# Refining a nanobody against a bacterial cold-shock protein

The surface this nanobody covers is a stretch of β-sheet and adjoining loops on a bacterial cold-shock protein, where exposed aromatic rings lie among lysines and other polar side chains. Nothing here comes from measurement: every structure and every effect on binding is a computed prediction.

Target: MQQGTVKWFNEQKGYGFIEPSEGGNDIFVHISAVQQAGMQTLREGQKIGFEPQQDPKTNKTSAGNLQEVA

Starting nanobody: QVQLVESGGGSVQAGGSLRLSCAASGSLDDDYAPGWFRQAPGKEREGVAALIIIRGKTYYADSVKGRFTVSLDNAKNTVYLQMNSLKPEDTALYYCAATKITGMYILNPKDWDYWGQGTQVTVSA

A model of the two together, with the target as the first chain:
Amino acid sequence: MQQGTVKWFNEQKGYGFIEPSEGGNDIFVHISAVQQAGMQTLREGQKIGFEPQQDPKTNKTSAGNLQEVA
Amino acid sequence: QVQLVESGGGSVQAGGSLRLSCAASGSLDDDYAPGWFRQAPGKEREGVAALIIIRGKTYYADSVKGRFTVSLDNAKNTVYLQMNSLKPEDTALYYCAATKITGMYILNPKDWDYWGQGTQVTVSA
Repeated sequence: MQQGTVKWFNEQKGYGFIEPSEGGNDIFVHISAVQQAGMQTLREGQKIGFEPQQDPKTNKTSAGNLQEVA
Repeated sequence: QVQLVESGGGSVQAGGSLRLSCAASGSLDDDYAPGWFRQAPGKEREGVAALIIIRGKTYYADSVKGRFTVSLDNAKNTVYLQMNSLKPEDTALYYCAATKITGMYILNPKDWDYWGQGTQVTVSA
């Protein structure tokens, strides 16, 4: 489980990017992962827990297992 | 399918400038990210710059931030990399790349689908 900050999220396109707190490249997050975590959207600057996951069909990487940070 | 052809590489002295061009033969609409990567001899390919078209957001490796600028000319379907204040450590084979935004670490070459052949940039001391 990593921590990050939401860099931006576009509700109409259904995706955005998270900046990992430990550094490294920003990671894509899809609205389906947001909804699976019980949220409706993400806001710029929101702190969030995540795990990098690979889509088995495409081998592309997305943030999953999102967790709100108090 | 996107086909990418780079041009503009060459040799330049440290402190000089070069502009790389990448002609794309497919659609680079809002669902795509174009970008630039490079590979020096004996090193792994690394991300240099990327553009997220829908937001107009640009991303740069720390080593080039403030010196390089990525841009897209929609009318010419061409991606540019303006490289200023060049250093010998910028010497590398530079690749244009593009990918559909469906999952990625930005600037991680493994998440990018389409690649050009590369153009050599050599910066002498």

Residues are numbered sequentially along each chain, without an antibody numbering scheme. Substitutions are always in the binder, and each candidate is built on, and compared with, the best design so far.

## 1. Y105M

With Y105M, the binder is predicted to hold the target about as strongly as before. In the binder's CDR3, Tyr105 rests against the target's Asn25, Ile27, Pro52 and Thr61. Methionine keeps Ile27 and Thr61, while binder Lys110 gains a hydrogen bond to Thr61. A long nonpolar chain seems able to replace the ring, but the starting design stays.

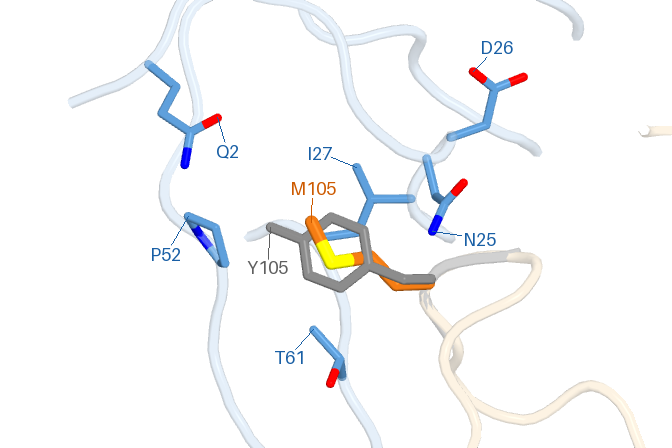
Y105M near target Asn25, Ile27, Pro52 and Thr61, with the old side chain gray, the new one orange and target residues blue. Here and below, any dashes link polar atoms that lie close in one sampled model; only those that persist from model to model count as bonds in the text.

## 2. T102S

Of the starting design and the T102S variant, the better predicted binder is the variant. In CDR3, threonine grazes the target's Phe28, Lys60 and Ser62, and serine only Phe28 and Lys60. Binder Thr99 loses its hydrogen bond to Lys60, and binder Tyr105 leaves Pro52. These contacts do not explain the gain, though shedding a methyl group may ease the loop's fit. T102S is carried forward.

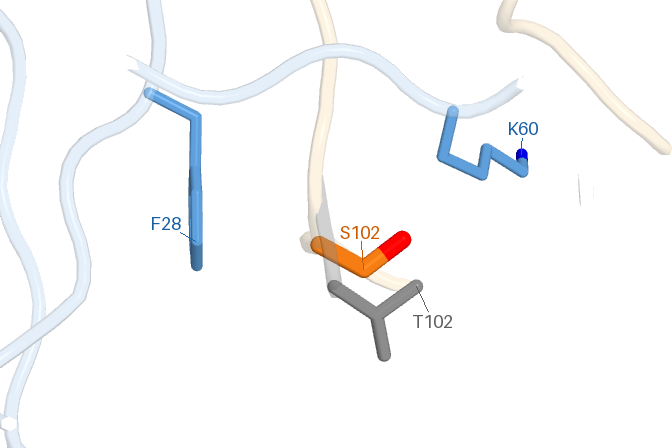
T102S beside target Phe28 and Lys60.

## 3. R55Y+L107Q

The binder bearing R55Y+L107Q is expected to engage the target less tightly than the best design so far. Tyrosine lies against target Trp8 as the CDR2 arginine did, and glutamine, like the CDR3 leucine, only brushes target Asn25. Binder Asp31 even gains a hydrogen bond to target Tyr15. The cause is unclear, neither substitution can be singled out, and both are dropped.

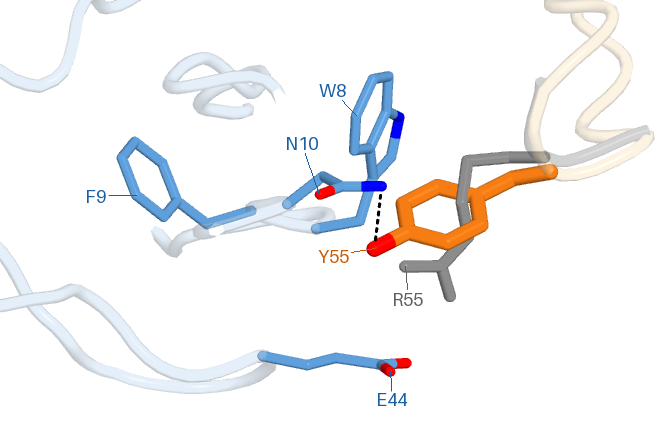
R55Y near target Trp8 and Glu44.

## 4. K100R

Computationally, K100R leaves binding about unchanged. Neither lysine nor arginine at this CDR3 position keeps a lasting contact with the target, and the positive charge is conserved. Lysine stays.

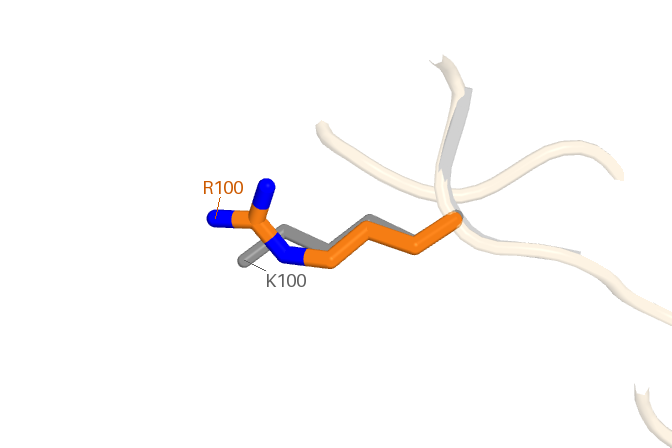
K100R, with no target residue close enough to draw.

## 5. I54V

The prediction for I54V is a neutral change. Both branched side chains lean on the target's Lys13 from CDR2, so isoleucine's extra carbon appears dispensable. The substitution is not adopted.

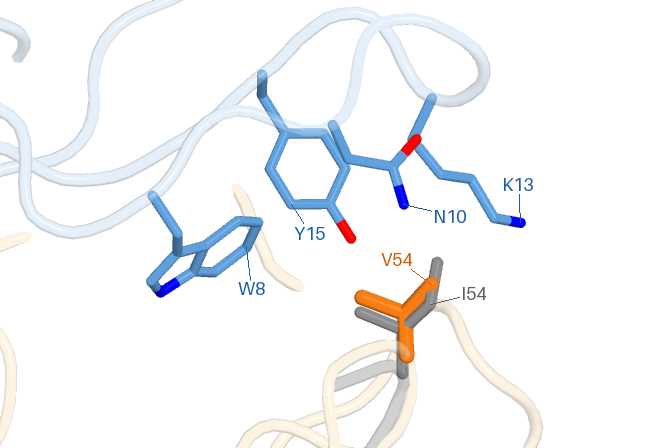
I54V near target Trp8, Lys13 and Tyr15.

## 6. K57L+K110G

Given K57L+K110G, the binder is predicted to bind more strongly. In CDR2, Lys57 lay against the target's Lys7, whereas leucine settles on Trp8. Binder Ile54 also reaches Trp8 and binder Asp31 hydrogen-bonds to Tyr15, although binder Tyr59 loses its hydrogen bond to Trp8. CDR3 position 110 has no persistent contact before or after.

Trading a meeting of like charges for a hydrophobic contact plausibly helps, but the credit belongs to the pair. Both are carried forward.

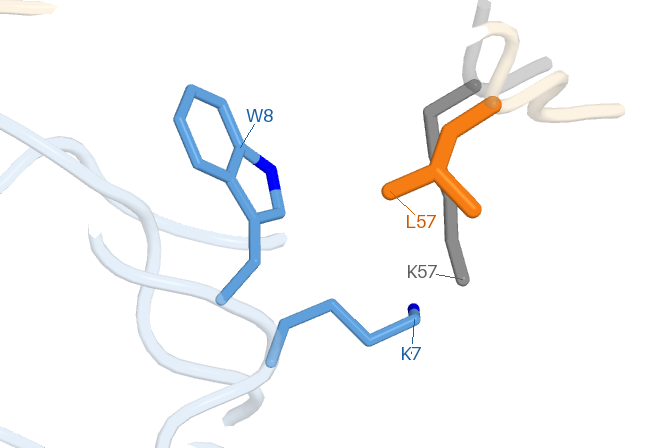
K57L beside target Lys7 and Trp8.

## 7. K100R

Between the best design so far and its K100R variant, the predictions favor neither. On this updated background, both side chains again lack a stable hold on the target, and lysine remains.

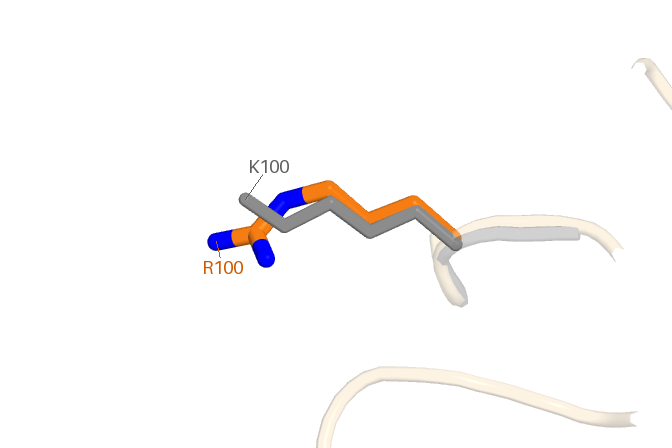
K100R, with no target residue within drawing range.

## 8. W112Y

The binder carrying W112Y is modelled as engaging the target more tightly. Neither ring makes sustained contact with the target, so the interface offers no direct explanation. The smaller aromatic may help CDR3 settle into its bound shape. W112Y is carried forward.

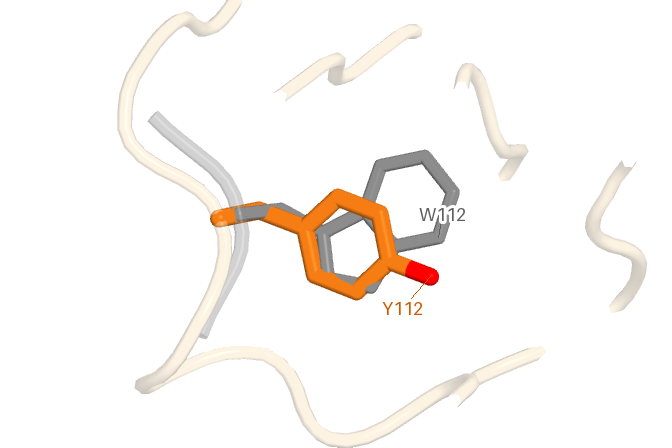
W112Y, with no target residue near enough to show.

## 9. I101L

In the calculations, I101L makes little difference to binding. From CDR3, Ile101 nestles among the target's Tyr15, Phe17 and Phe28. Leucine gives up Phe28, and binder Ile52 loses touch with Phe17. This aromatic patch seems to accept either hydrophobic shape, and isoleucine is retained.

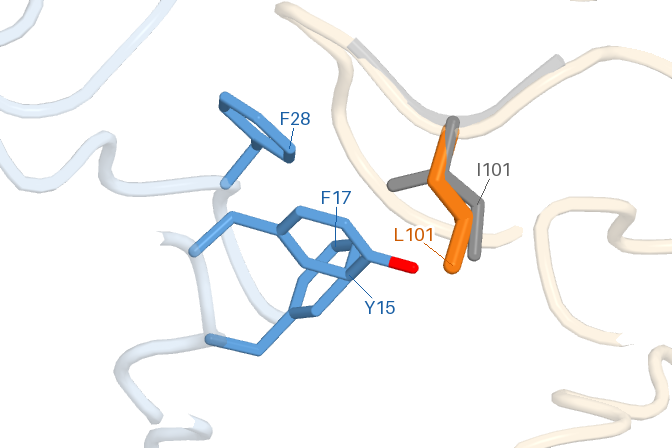
I101L among target Tyr15, Phe17 and Phe28.

## 10. Y105S

The predicted result for Y105S is a setback. Tyrosine covers the target's Asn25, Ile27 and Thr61, but serine reaches only Thr61. Binder Ile52 also leaves Trp8, and new hydrogen bonds from binder Asp111 to Thr61 do not make up the difference. Since methionine kept Ile27 and was tolerated, the site probably needs nonpolar bulk. Tyrosine stays.

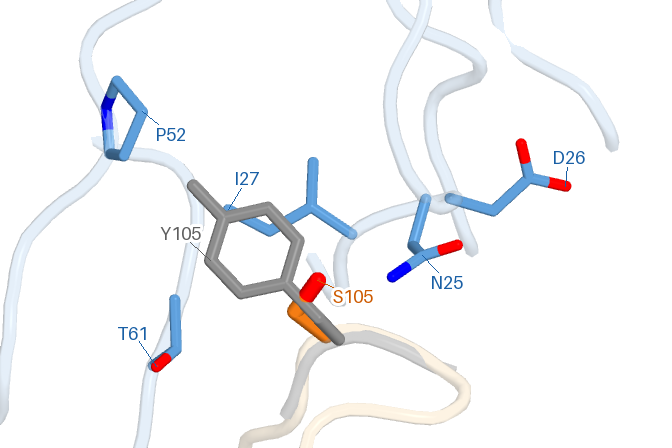
Y105S near target Asn25, Ile27 and Thr61.

## 11. S102P

With S102P, the binder is expected to bind far less strongly. Serine lightly touches the target's Phe28 and Lys60, while proline presses on Phe28. Binder Gly103 gains a backbone hydrogen bond with Thr61 and binder Tyr105 regains Pro52, but binder Arg55 loses a salt bridge with Glu44. Proline restricts the backbone and lacks an amide hydrogen, so it may strain the loop. It is discarded.

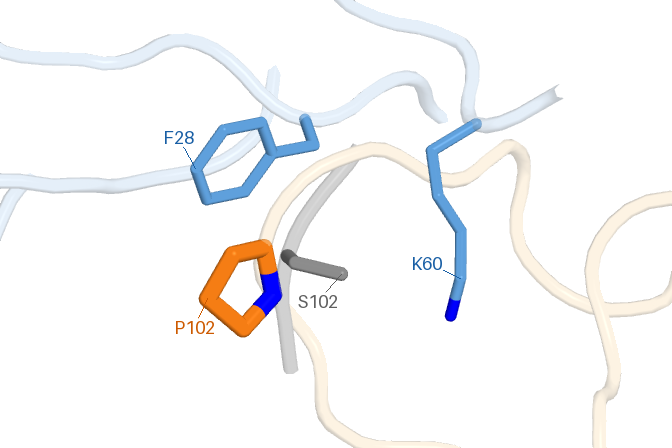
S102P beside target Phe28 and Lys60.

## 12. S102A+D111N

Of the best design so far and the S102A+D111N variant, the former is by far the better predicted binder. Alanine still skims target Phe28 but no longer Lys60. In CDR3, Asp111 brushes the target's Asn59, Lys60 and Thr61, and asparagine only Asn59. A hydroxyl and a negative charge both vanish near Lys60; either loss could matter, and neither substitution is kept.

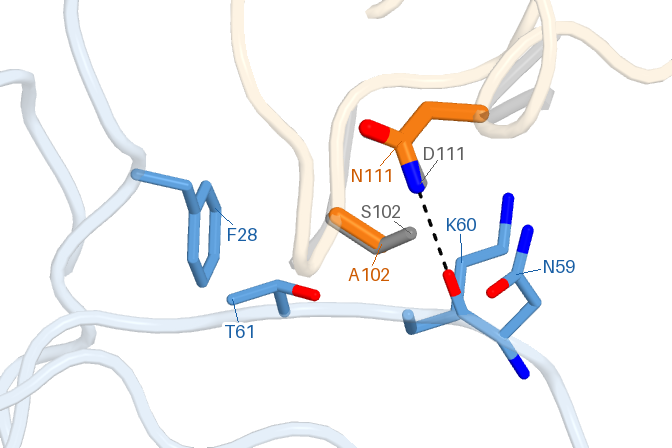
S102A+D111N near target Phe28, Asn59, Lys60 and Thr61.

## 13. D113T

The binder bearing D113T is predicted to engage the target about as tightly as before. In CDR3, Asp113 forms a salt bridge with target Lys60, whereas threonine makes no lasting contact. The bridge may be worth little, as is common when water competes for both charges. Aspartate stays.

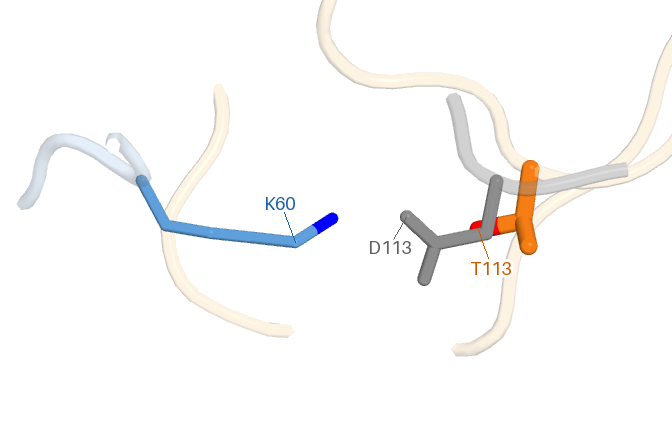
D113T near target Lys60.

## 14. G103Q

By computation, G103Q leaves binding much as it was. This CDR3 glycine only grazes the target's Phe28, Lys60, Thr61 and Ser62. Glutamine hydrogen-bonds to the target's Asp55 and Thr58 and lies against Asp55, Lys60 and Ser62. The cost of ordering and desolvating a flexible polar chain may cancel those gains. Glycine is retained.

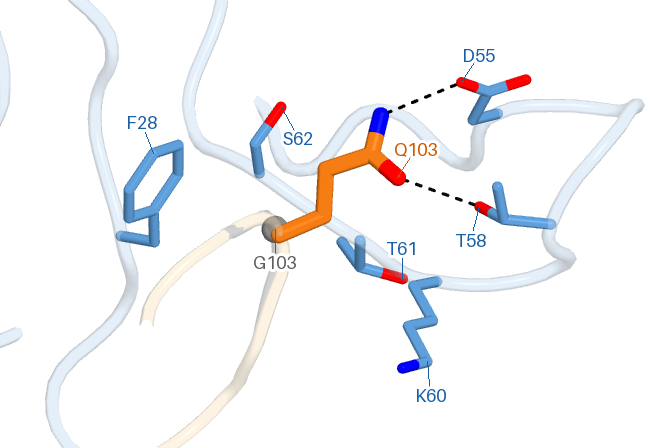
G103Q near target Asp55, Thr58, Lys60 and Ser62.

## 15. D111W

The forecast for D111W is a large setback. Tryptophan lies firmly against the target's Asn59, Lys60 and Thr61, which aspartate merely brushed, and binder Tyr59 gains contact with Lys7. More contact need not mean a better fit: this polar, lysine-bearing edge may prefer a small acid. That would also fit the candidate containing D111N. Aspartate remains.

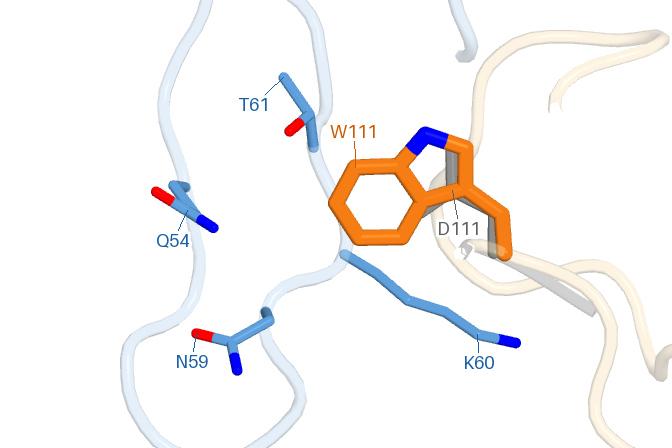
D111W against target Asn59, Lys60 and Thr61.

## 16. M104V

Given M104V, the binder is predicted to bind much more weakly. Both CDR3 residues touch target Phe17 and form backbone hydrogen bonds with target Phe28 and Thr61. Binder residues 105 to 107 even add contacts with the target's Asn25 and Asp26, so the contacts do not explain the drop. Short, branched valine may fill the site less well than flexible methionine, which is kept.

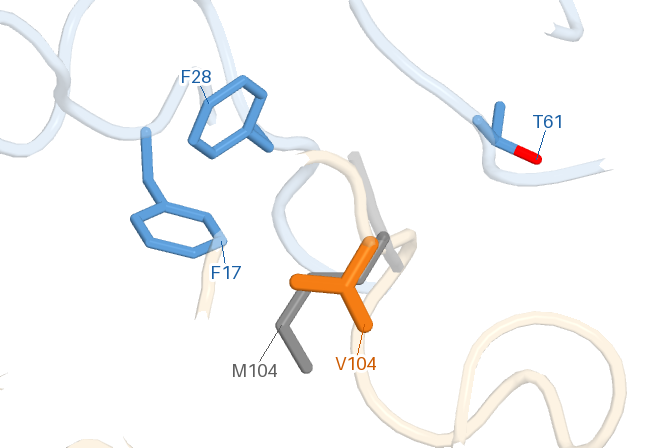
M104V among target Phe17, Phe28 and Thr61.

## 17. Y59V+S102E

Between the best design so far and the Y59V+S102E variant, the variant is the weaker predicted binder. In CDR2, Tyr59 rests on and hydrogen-bonds to target Asp26, while valine only skims Asp26 and Lys7. Glutamate turns serine's light touch on target Lys60 into a salt bridge, and binder Leu57 reaches Lys7. The lost tyrosine contact or the larger residue at 102 could be responsible. Both substitutions are dropped.

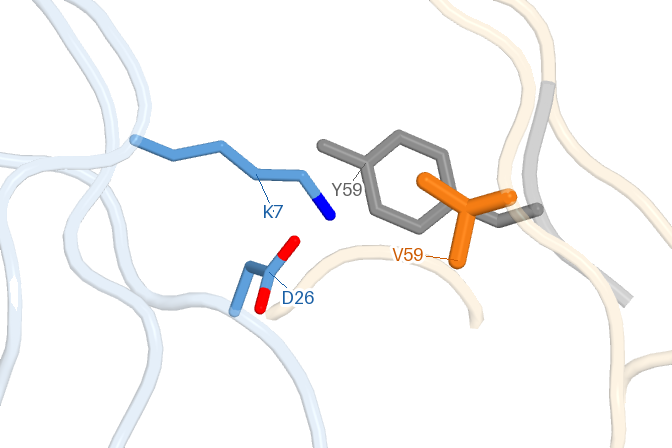
Y59V near target Lys7 and Asp26.

## The final design

The best design overall carries K57L+T102S+K110G+W112Y. It is predicted to bind far better than the starting nanobody, and its interface is modelled with confidence.

Final sequence: QVQLVESGGGSVQAGGSLRLSCAASGSLDDDYAPGWFRQAPGKEREGVAALIIIRGLTYYADSVKGRFTVSLDNAKNTVYLQMNSLKPEDTALYYCAATKISGMYILNPGDYDYWGQGTQVTVSA

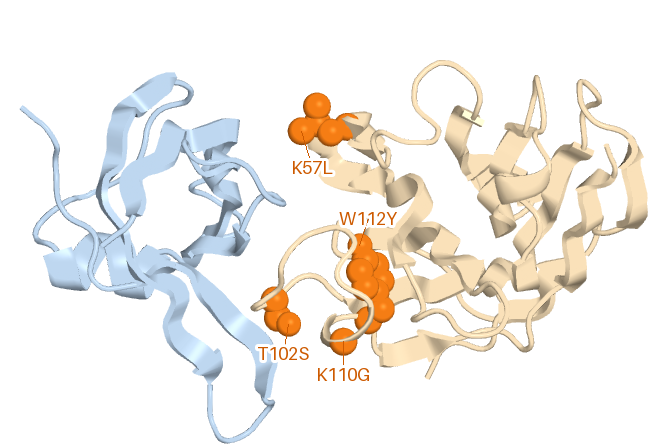
The final complex, with the target pale blue, the binder pale orange and side chains that differ from the start as orange spheres.

## What this target wants

The predictions favor hydrophobic cover for the target's aromatic face. Binder Ile52, Ile54, Arg55 and Leu57 surround Trp8, while Ile101, Met104 and Ile106 gather on Phe17, with Ile101 also reaching Tyr15 and Phe28. The backbones of Met104 and Ile106 fasten CDR3 through hydrogen bonds. Valine is tolerated at 54 and leucine at 101, but 104 prefers methionine to valine. Position 105 favors a large side chain, tyrosine or methionine, over target Ile27.

Around this core, the modelled binder pairs Asp31 with Lys13 and Tyr15, Arg55 with Glu44, and Tyr59 with Asp26. Near target Lys60, the predictions favor serine at binder position 102 and aspartate at 111, while the salt bridge from 113 appears optional. Away from direct contact, they prefer tyrosine to tryptophan at 112.

They argue against proline at 102, valine at 104, serine at 105 and tryptophan at 111, and against assuming that added contacts alone will strengthen binding.